Researcher: The target is the photosystem II reaction center Psb28 protein from Cyanidioschyzon merolae: MASIQFIQGVDEDIIPTVRLTRSRDGQTGTAVFRFVQPKLLQQQGEITGMYMIDEEGEIVTREVQAKFVNGQPQIIEALYVMKNAQAWERFMRFMNRYAEAKGLSFQRS

The starting nanobody, numbered sequentially, is: QLQLVESGGGLVQAGGSLRLSCTASGSYLYMGWFRQGPGKEREFVAYINSYSGSTYYADSVKGRFTISRDNAKNTLYLQMNSLKSEDTAVYYCAALTIDDLLNPVWGKGTRVTVSS

Modeller: Every structure and change in binding described here is predicted, not measured.

Researcher: Binder L29 rests against target M95 and N96, with a backbone hydrogen bond to N96, and binder L102 touches target I15. Does L29F/L102V gain affinity?

Modeller: No, predicted affinity falls sharply. No reliable binding pose emerges, and neither mutation can be blamed individually.

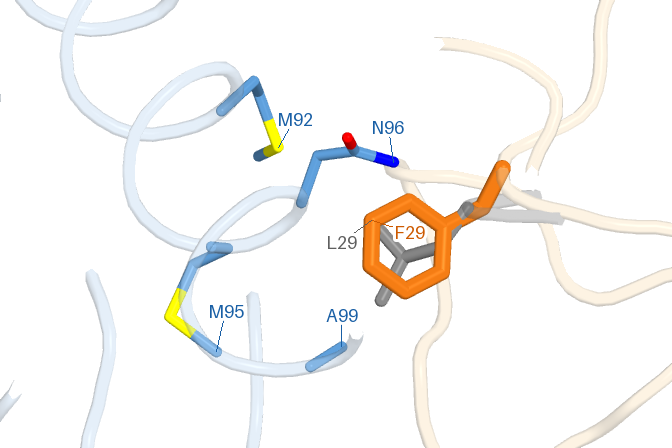
L29F beside target M92, M95, N96 and A99, with the old side chain gray, the new one orange and target residues blue. Only one of the repeated predictions is pictured each time, with dashes for its possible hydrogen bonds; some don't hold up in repeat predictions, and the text doesn't count them.

Researcher: Binder Y51 touches target M92, R93 and N96, and binder L101 touches target I15 and M95. True or false: Y51R/L101W costs binding.

Modeller: True, much of the predicted binding is lost, and the pose becomes uncertain. Arginine may be repelled by target R93, though its effect is not isolated.

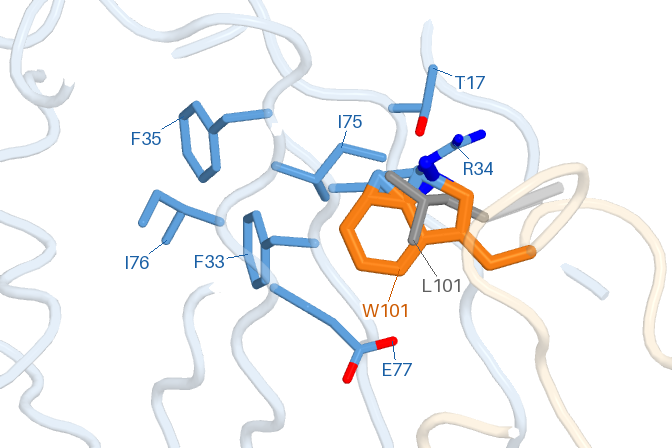
L101W with target F33, R34 and F35, the old binder overlaid on the new pose.

Researcher: Binder Y47 hydrogen-bonds to target S105 and touches F106 and Q107. Binder M31 grazes target F106, and binder D99 grazes target V18 and L20. After M31V/Y47I/D99I, does binding go down?

Modeller: Yes, predicted binding drops steeply, with no dependable pose. Losing the tyrosine's ring and hydroxyl is one possible cause.

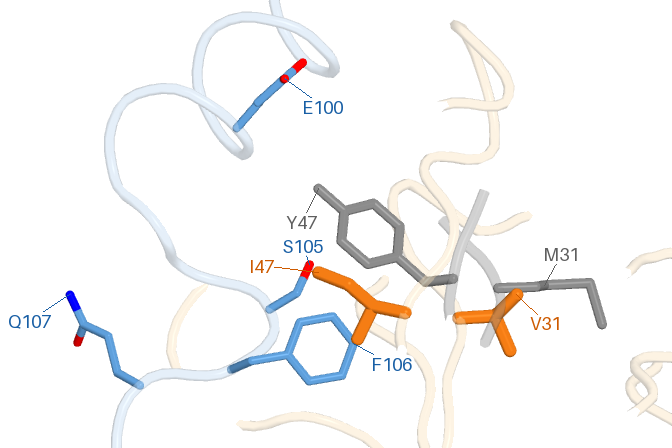
Y47I and M31V with target E100, S105, F106 and Q107.

Researcher: Binder Y30 hydrogen-bonds to the target backbone at N96 and E100, touching both as well as A99, S105 and F106. Binder L102 meets target I15. Before I order Y30F/L102G, does it hurt binding?

Modeller: No, it is predicted to be essentially neutral, so the parent sequence stays. F30 keeps most of the packing without the hydrogen bonds, and G102 has no steady contact. A new bond from binder D99 to the target L20 backbone may compensate.

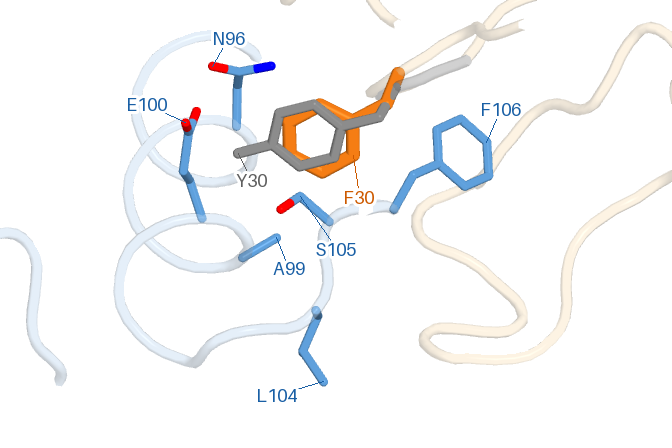
Y30F with target N96, A99, E100 and F106.

Researcher: Y30R/A95V replaces that same tyrosine and binder A95, which skims target F106. Does it hurt or help?

Modeller: It hurts predicted binding badly. The binder has no trustworthy placement, so contacts cannot explain why.

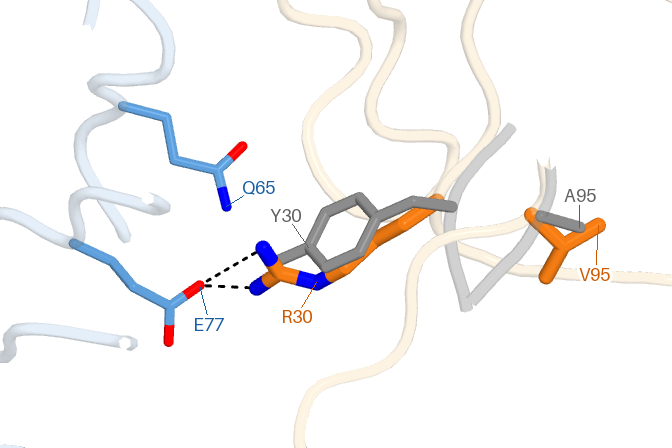
Y30R and A95V with target Q65 and E77, the old binder overlaid on the new pose.

Researcher: Is Y30R alone worse at binding than the parent sequence?

Modeller: Yes, it is predicted to be worse. R30 touches only target E100 and F106, and probably cannot replace the ring's packing. The milder loss suggests that A95V added harm in the previous round.

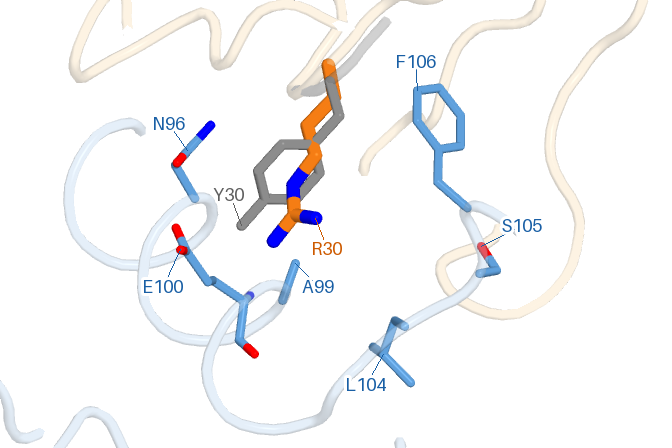
Y30R with target N96, E100 and F106.

Researcher: Binder S50 grazes target N96, and binder L96 sits against target L104 and F106. Does changing both along with Y30, as Y30T/S50N/L96M, gain affinity?

Modeller: No, it reduces predicted affinity. N50 still only grazes, and M96 adds target S105, but T30 reaches just target F106. Threonine may be too small for the tyrosine's space.

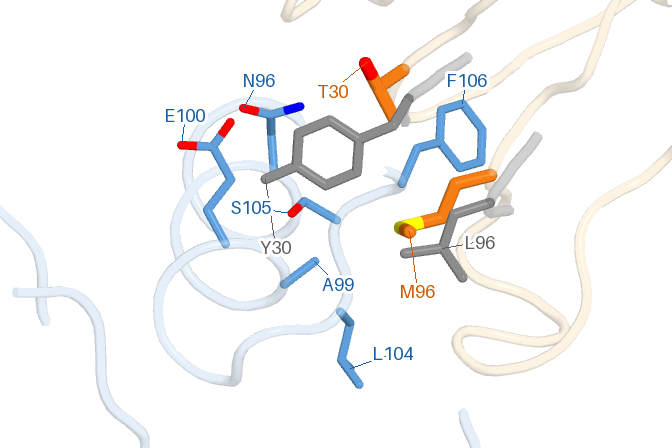
Y30T and L96M with target L104, S105 and F106.

Researcher: True or false: L96I, changing only that leucine against target L104 and F106, costs binding.

Modeller: False, predicted binding is retained, though the mutation is not carried forward. I96 touches only target F106, suggesting that its contact with L104 is dispensable here.

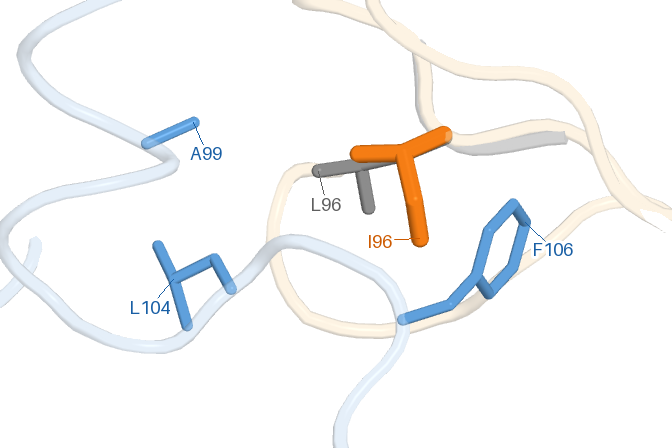
L96I with target A99, L104 and F106.

Researcher: Binder Y56 hydrogen-bonds to target E100 and touches Q107. After Y56K/L96M, which also replaces that leucine, does binding go down?

Modeller: Yes, modelled binding goes down. K56 meets target L104 instead of pairing with E100, and M96 touches only target F106. The lost hydrogen bond may matter, but binder Y30 also shifts its contacts.

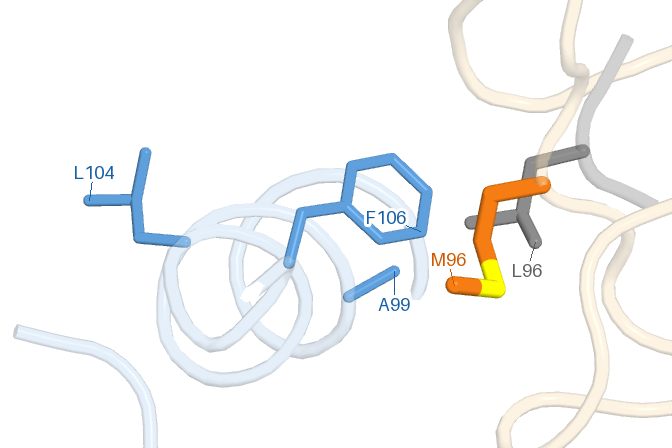
L96M with target A99, L104 and F106.

Researcher: Binder Y51 lies against target M92, R93 and N96, and binder A94 against target F106. Before I order Y51L/A94W, does it hurt binding?

Modeller: No, it helps predicted binding, and this becomes the parent sequence. L51 keeps target R93 and N96, while W94 has no steady target contact. The contacts do not explain the gain.

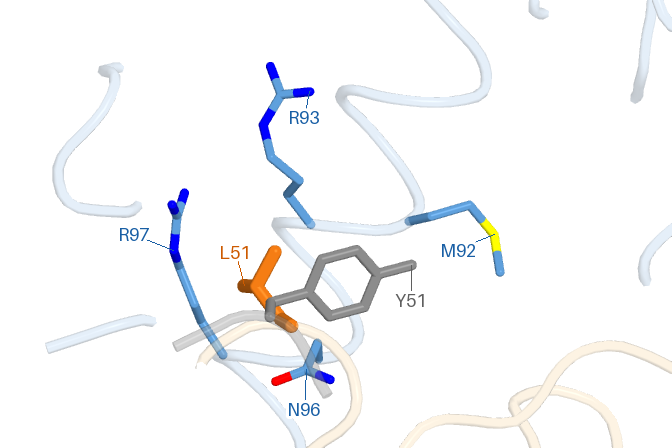
Y51L with target M92, R93, N96 and R97.

Researcher: Binder L51 now touches target R93 and N96, and binder L101 touches target I15, M95 and Y98. Does L51R/L101W hurt or help?

Modeller: It hurts predicted binding severely, leaving no reliable pose, as this pair of residues did earlier. A positive charge near target R93 is again a suspect.

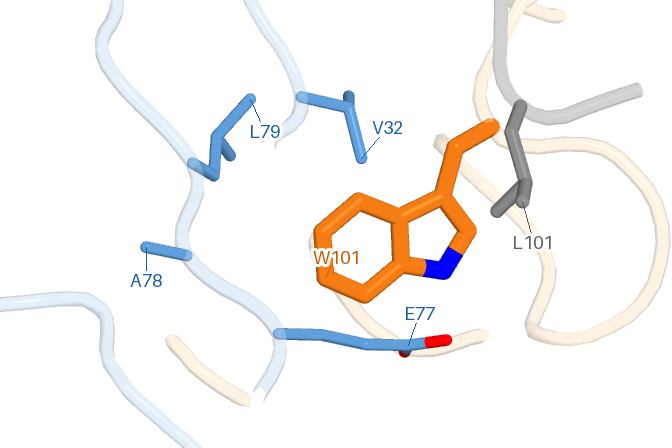
L101W with target V32, E77, A78 and L79, the old binder overlaid on the new pose.

Researcher: Binder Y30 now touches target N96, A99 and E100, bonding to the N96 backbone, and binder I98 touches target V18, L20 and M95. With L101 also replaced, is Y30I/I98P/L101W worse than the parent sequence?

Modeller: Yes, but predicted binding is only slightly worse. I30 meets target E100 and L104, and W101 spreads over a patch including target I15, V18, M95 and Y98. P98 merely brushes target L20 and M92, so lost hydrophobic packing there may offset gains elsewhere.

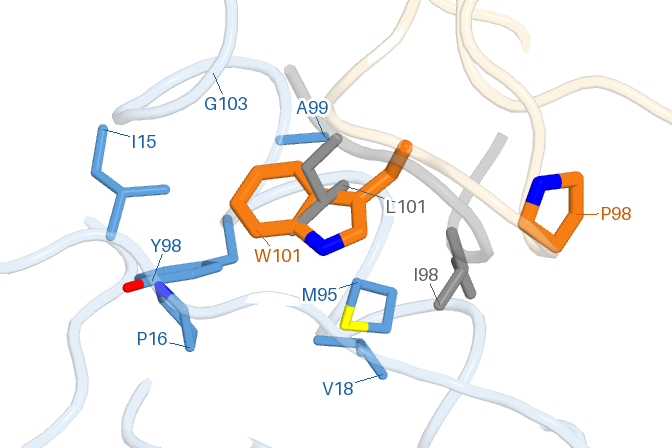
L101W and I98P with target I15, V18, M95 and Y98.

Researcher: Binder L29 now touches target N96 and keeps its backbone hydrogen bond, while binder L96 touches target L104. With Y30 changed too, does L29F/Y30L/L96I gain affinity?

Modeller: Yes, predicted affinity improves greatly, and all three mutations enter the parent sequence. F29 covers target M92, M95, N96 and A99, L30 meets target E100 and L104, and I96 meets target F106. Binder Y47 gains a hydrogen bond to target E100. A smaller residue at position 30 may allow that rearrangement, though this round cannot assign credit.

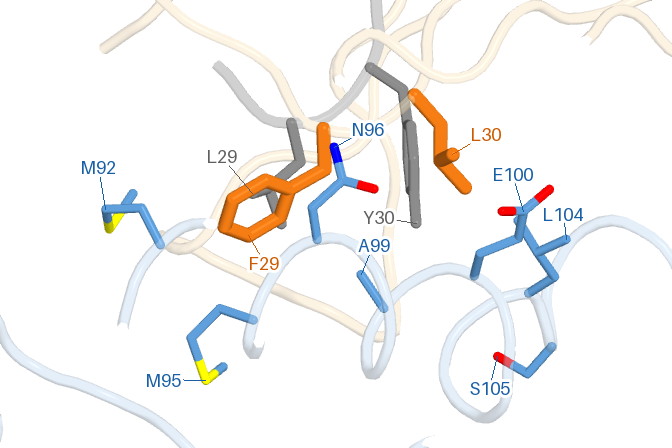
L29F and Y30L with target M92, M95, N96, E100 and L104.

Researcher: Binder L51 now rests on target R93, N96 and R97. True or false: L51I costs binding.

Modeller: True, the predicted loss is large, and no dependable pose remains. Isoleucine branches closer to the backbone, which may fit poorly against this target helix.

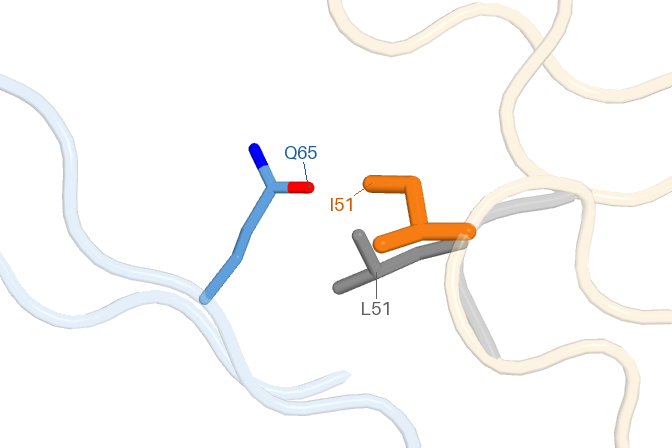
L51I with target Q65, the old binder overlaid on the new pose.

Researcher: After L51Y returns that same leucine to tyrosine, does binding go down?

Modeller: Yes, computed binding falls a long way. Y51 touches target M92 and N96 but misses R93 and R97, and binder F34 and F44 lose contacts too. Leucine seems to fit this helix better.

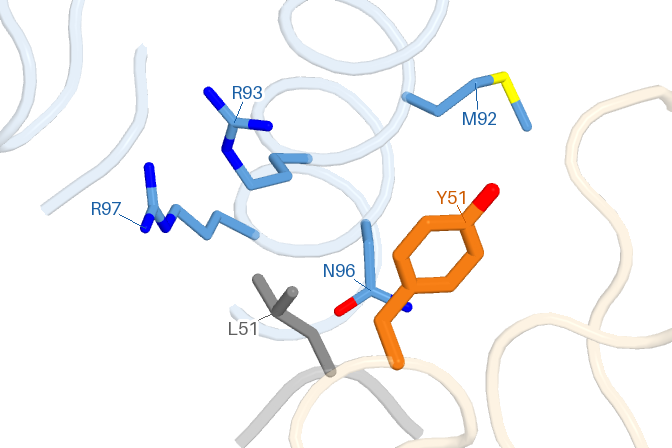
L51Y with target M92, R93, N96 and R97.

Researcher: Binder F29 covers target M92, M95, N96 and A99. Before I order F29L, does it hurt binding?

Modeller: No, predicted binding is about level, and the parent sequence keeps F29. L29 loses target M92 but retains the rest, including the backbone bond. Since L96I alone was also neutral, Y30L may explain the earlier large gain, although the backgrounds differ.

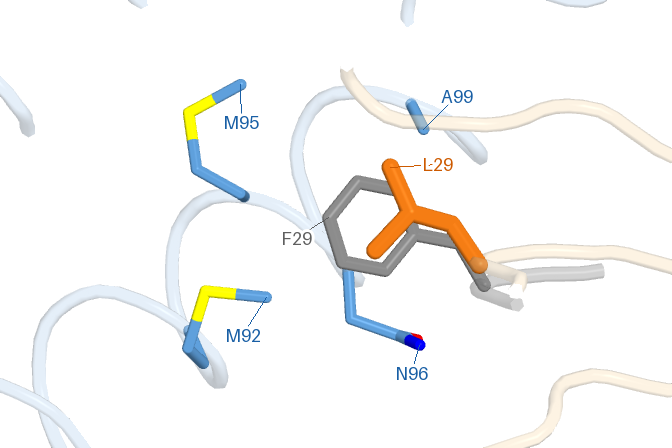
F29L with target M92, M95, N96 and A99.

Researcher: Binder I96 leans on target F106. Does I96E hurt or help?

Modeller: It hurts predicted binding greatly, with no credible pose. Burying a negative charge against a hydrophobic ring is probably costly.

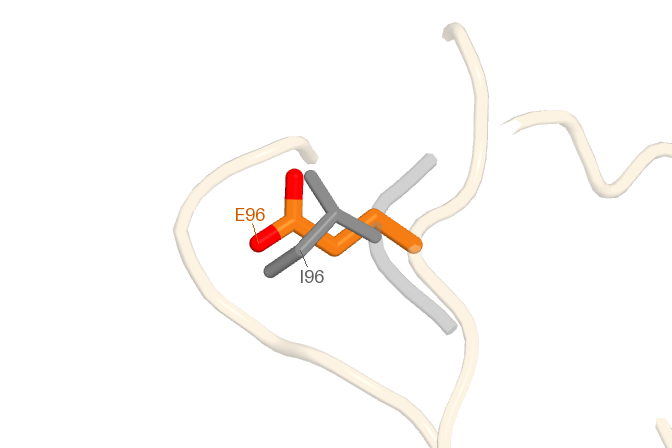
I96E, with the old binder overlaid on the new pose and no target residue near enough to draw.

Researcher: Binder Y56 now only brushes target E100. Is Y56H worse at binding than the parent sequence?

Modeller: No, it is predicted to be better and is carried forward. H56 hydrogen-bonds to target E100, and binder W94 gains contact with target L104. The smaller ring probably places a donor more suitably for the carboxylate.

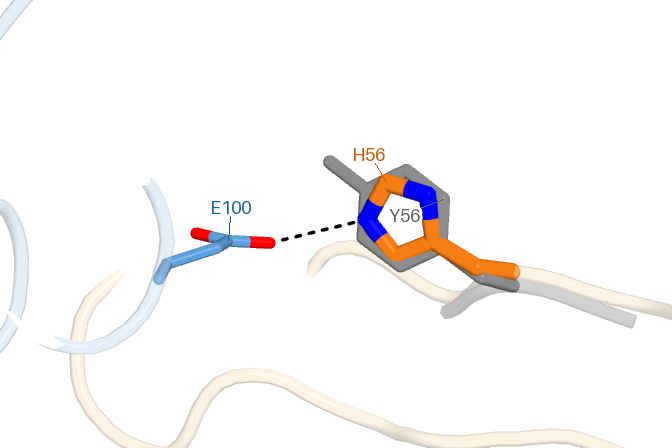
Y56H with target E100.

Researcher: Binder W94 touches target L104 and F106. Is W94F a gain-of-affinity mutation?

Modeller: No, it reduces predicted affinity. F94 keeps target F106, but both it and binder L30 lose target L104. Tryptophan's larger ring system seems better able to span the two.

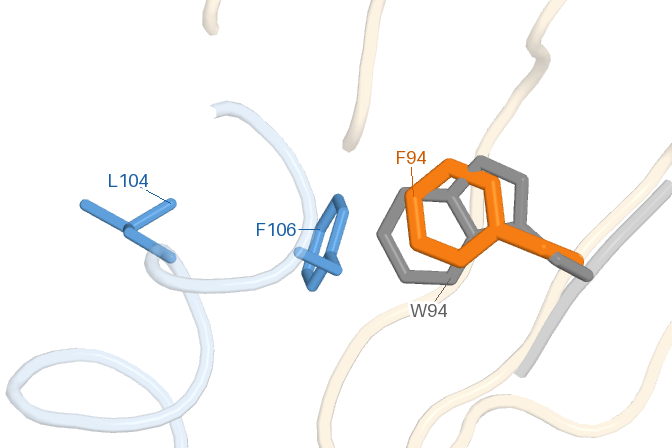
W94F with target L104 and F106.

Researcher: Which design is best overall?

Modeller: The one carrying L29F/Y30L/Y51L/Y56H/A94W/L96I, predicted to bind far better than the start: QLQLVESGGGLVQAGGSLRLSCTASGSYFLMGWFRQGPGKEREFVAYINSLSGSTHYADSVKGRFTISRDNAKNTLYLQMNSLKSEDTAVYYCWAITIDDLLNPVWGKGTRVTVSS

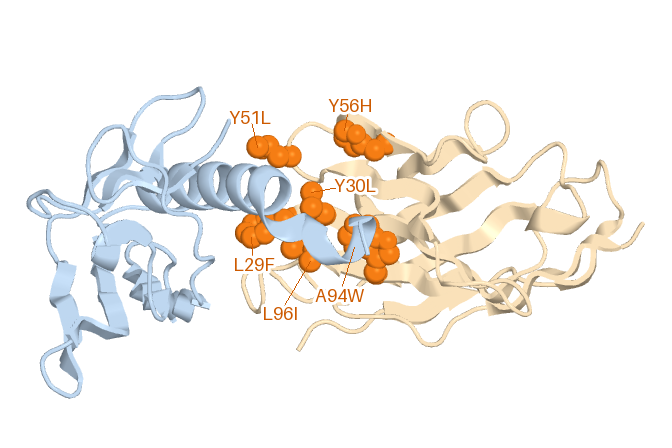
The whole final complex, with the target pale blue, the binder pale orange and side chains that differ from the start as orange spheres.

Researcher: What does this target want from a binder?

Modeller: The predictions favor hydrophobic packing around a few hydrogen bonds. Along the target helix from M92 to E100, they favor leucine at binder position 51, phenylalanine or leucine at 29, and probably leucine at 30. Target E100 takes hydrogen bonds from binder Y47, N49 and H56, while target N96 bonds with binder N49, S50 and the backbone of F29.

Target L104 and F106 suit tryptophan at binder position 94 and an aliphatic residue such as isoleucine at 96. Binder I98, L101 and L102 cover the hydrophobic patch formed by target I15, V18, L20 and M95.

The predictions argue against glutamate at binder position 96, isoleucine or tyrosine at 51, arginine at 30 and phenylalanine at 94. Arginine at 51 and proline at 98 are also suspect, though they appear only alongside other mutations.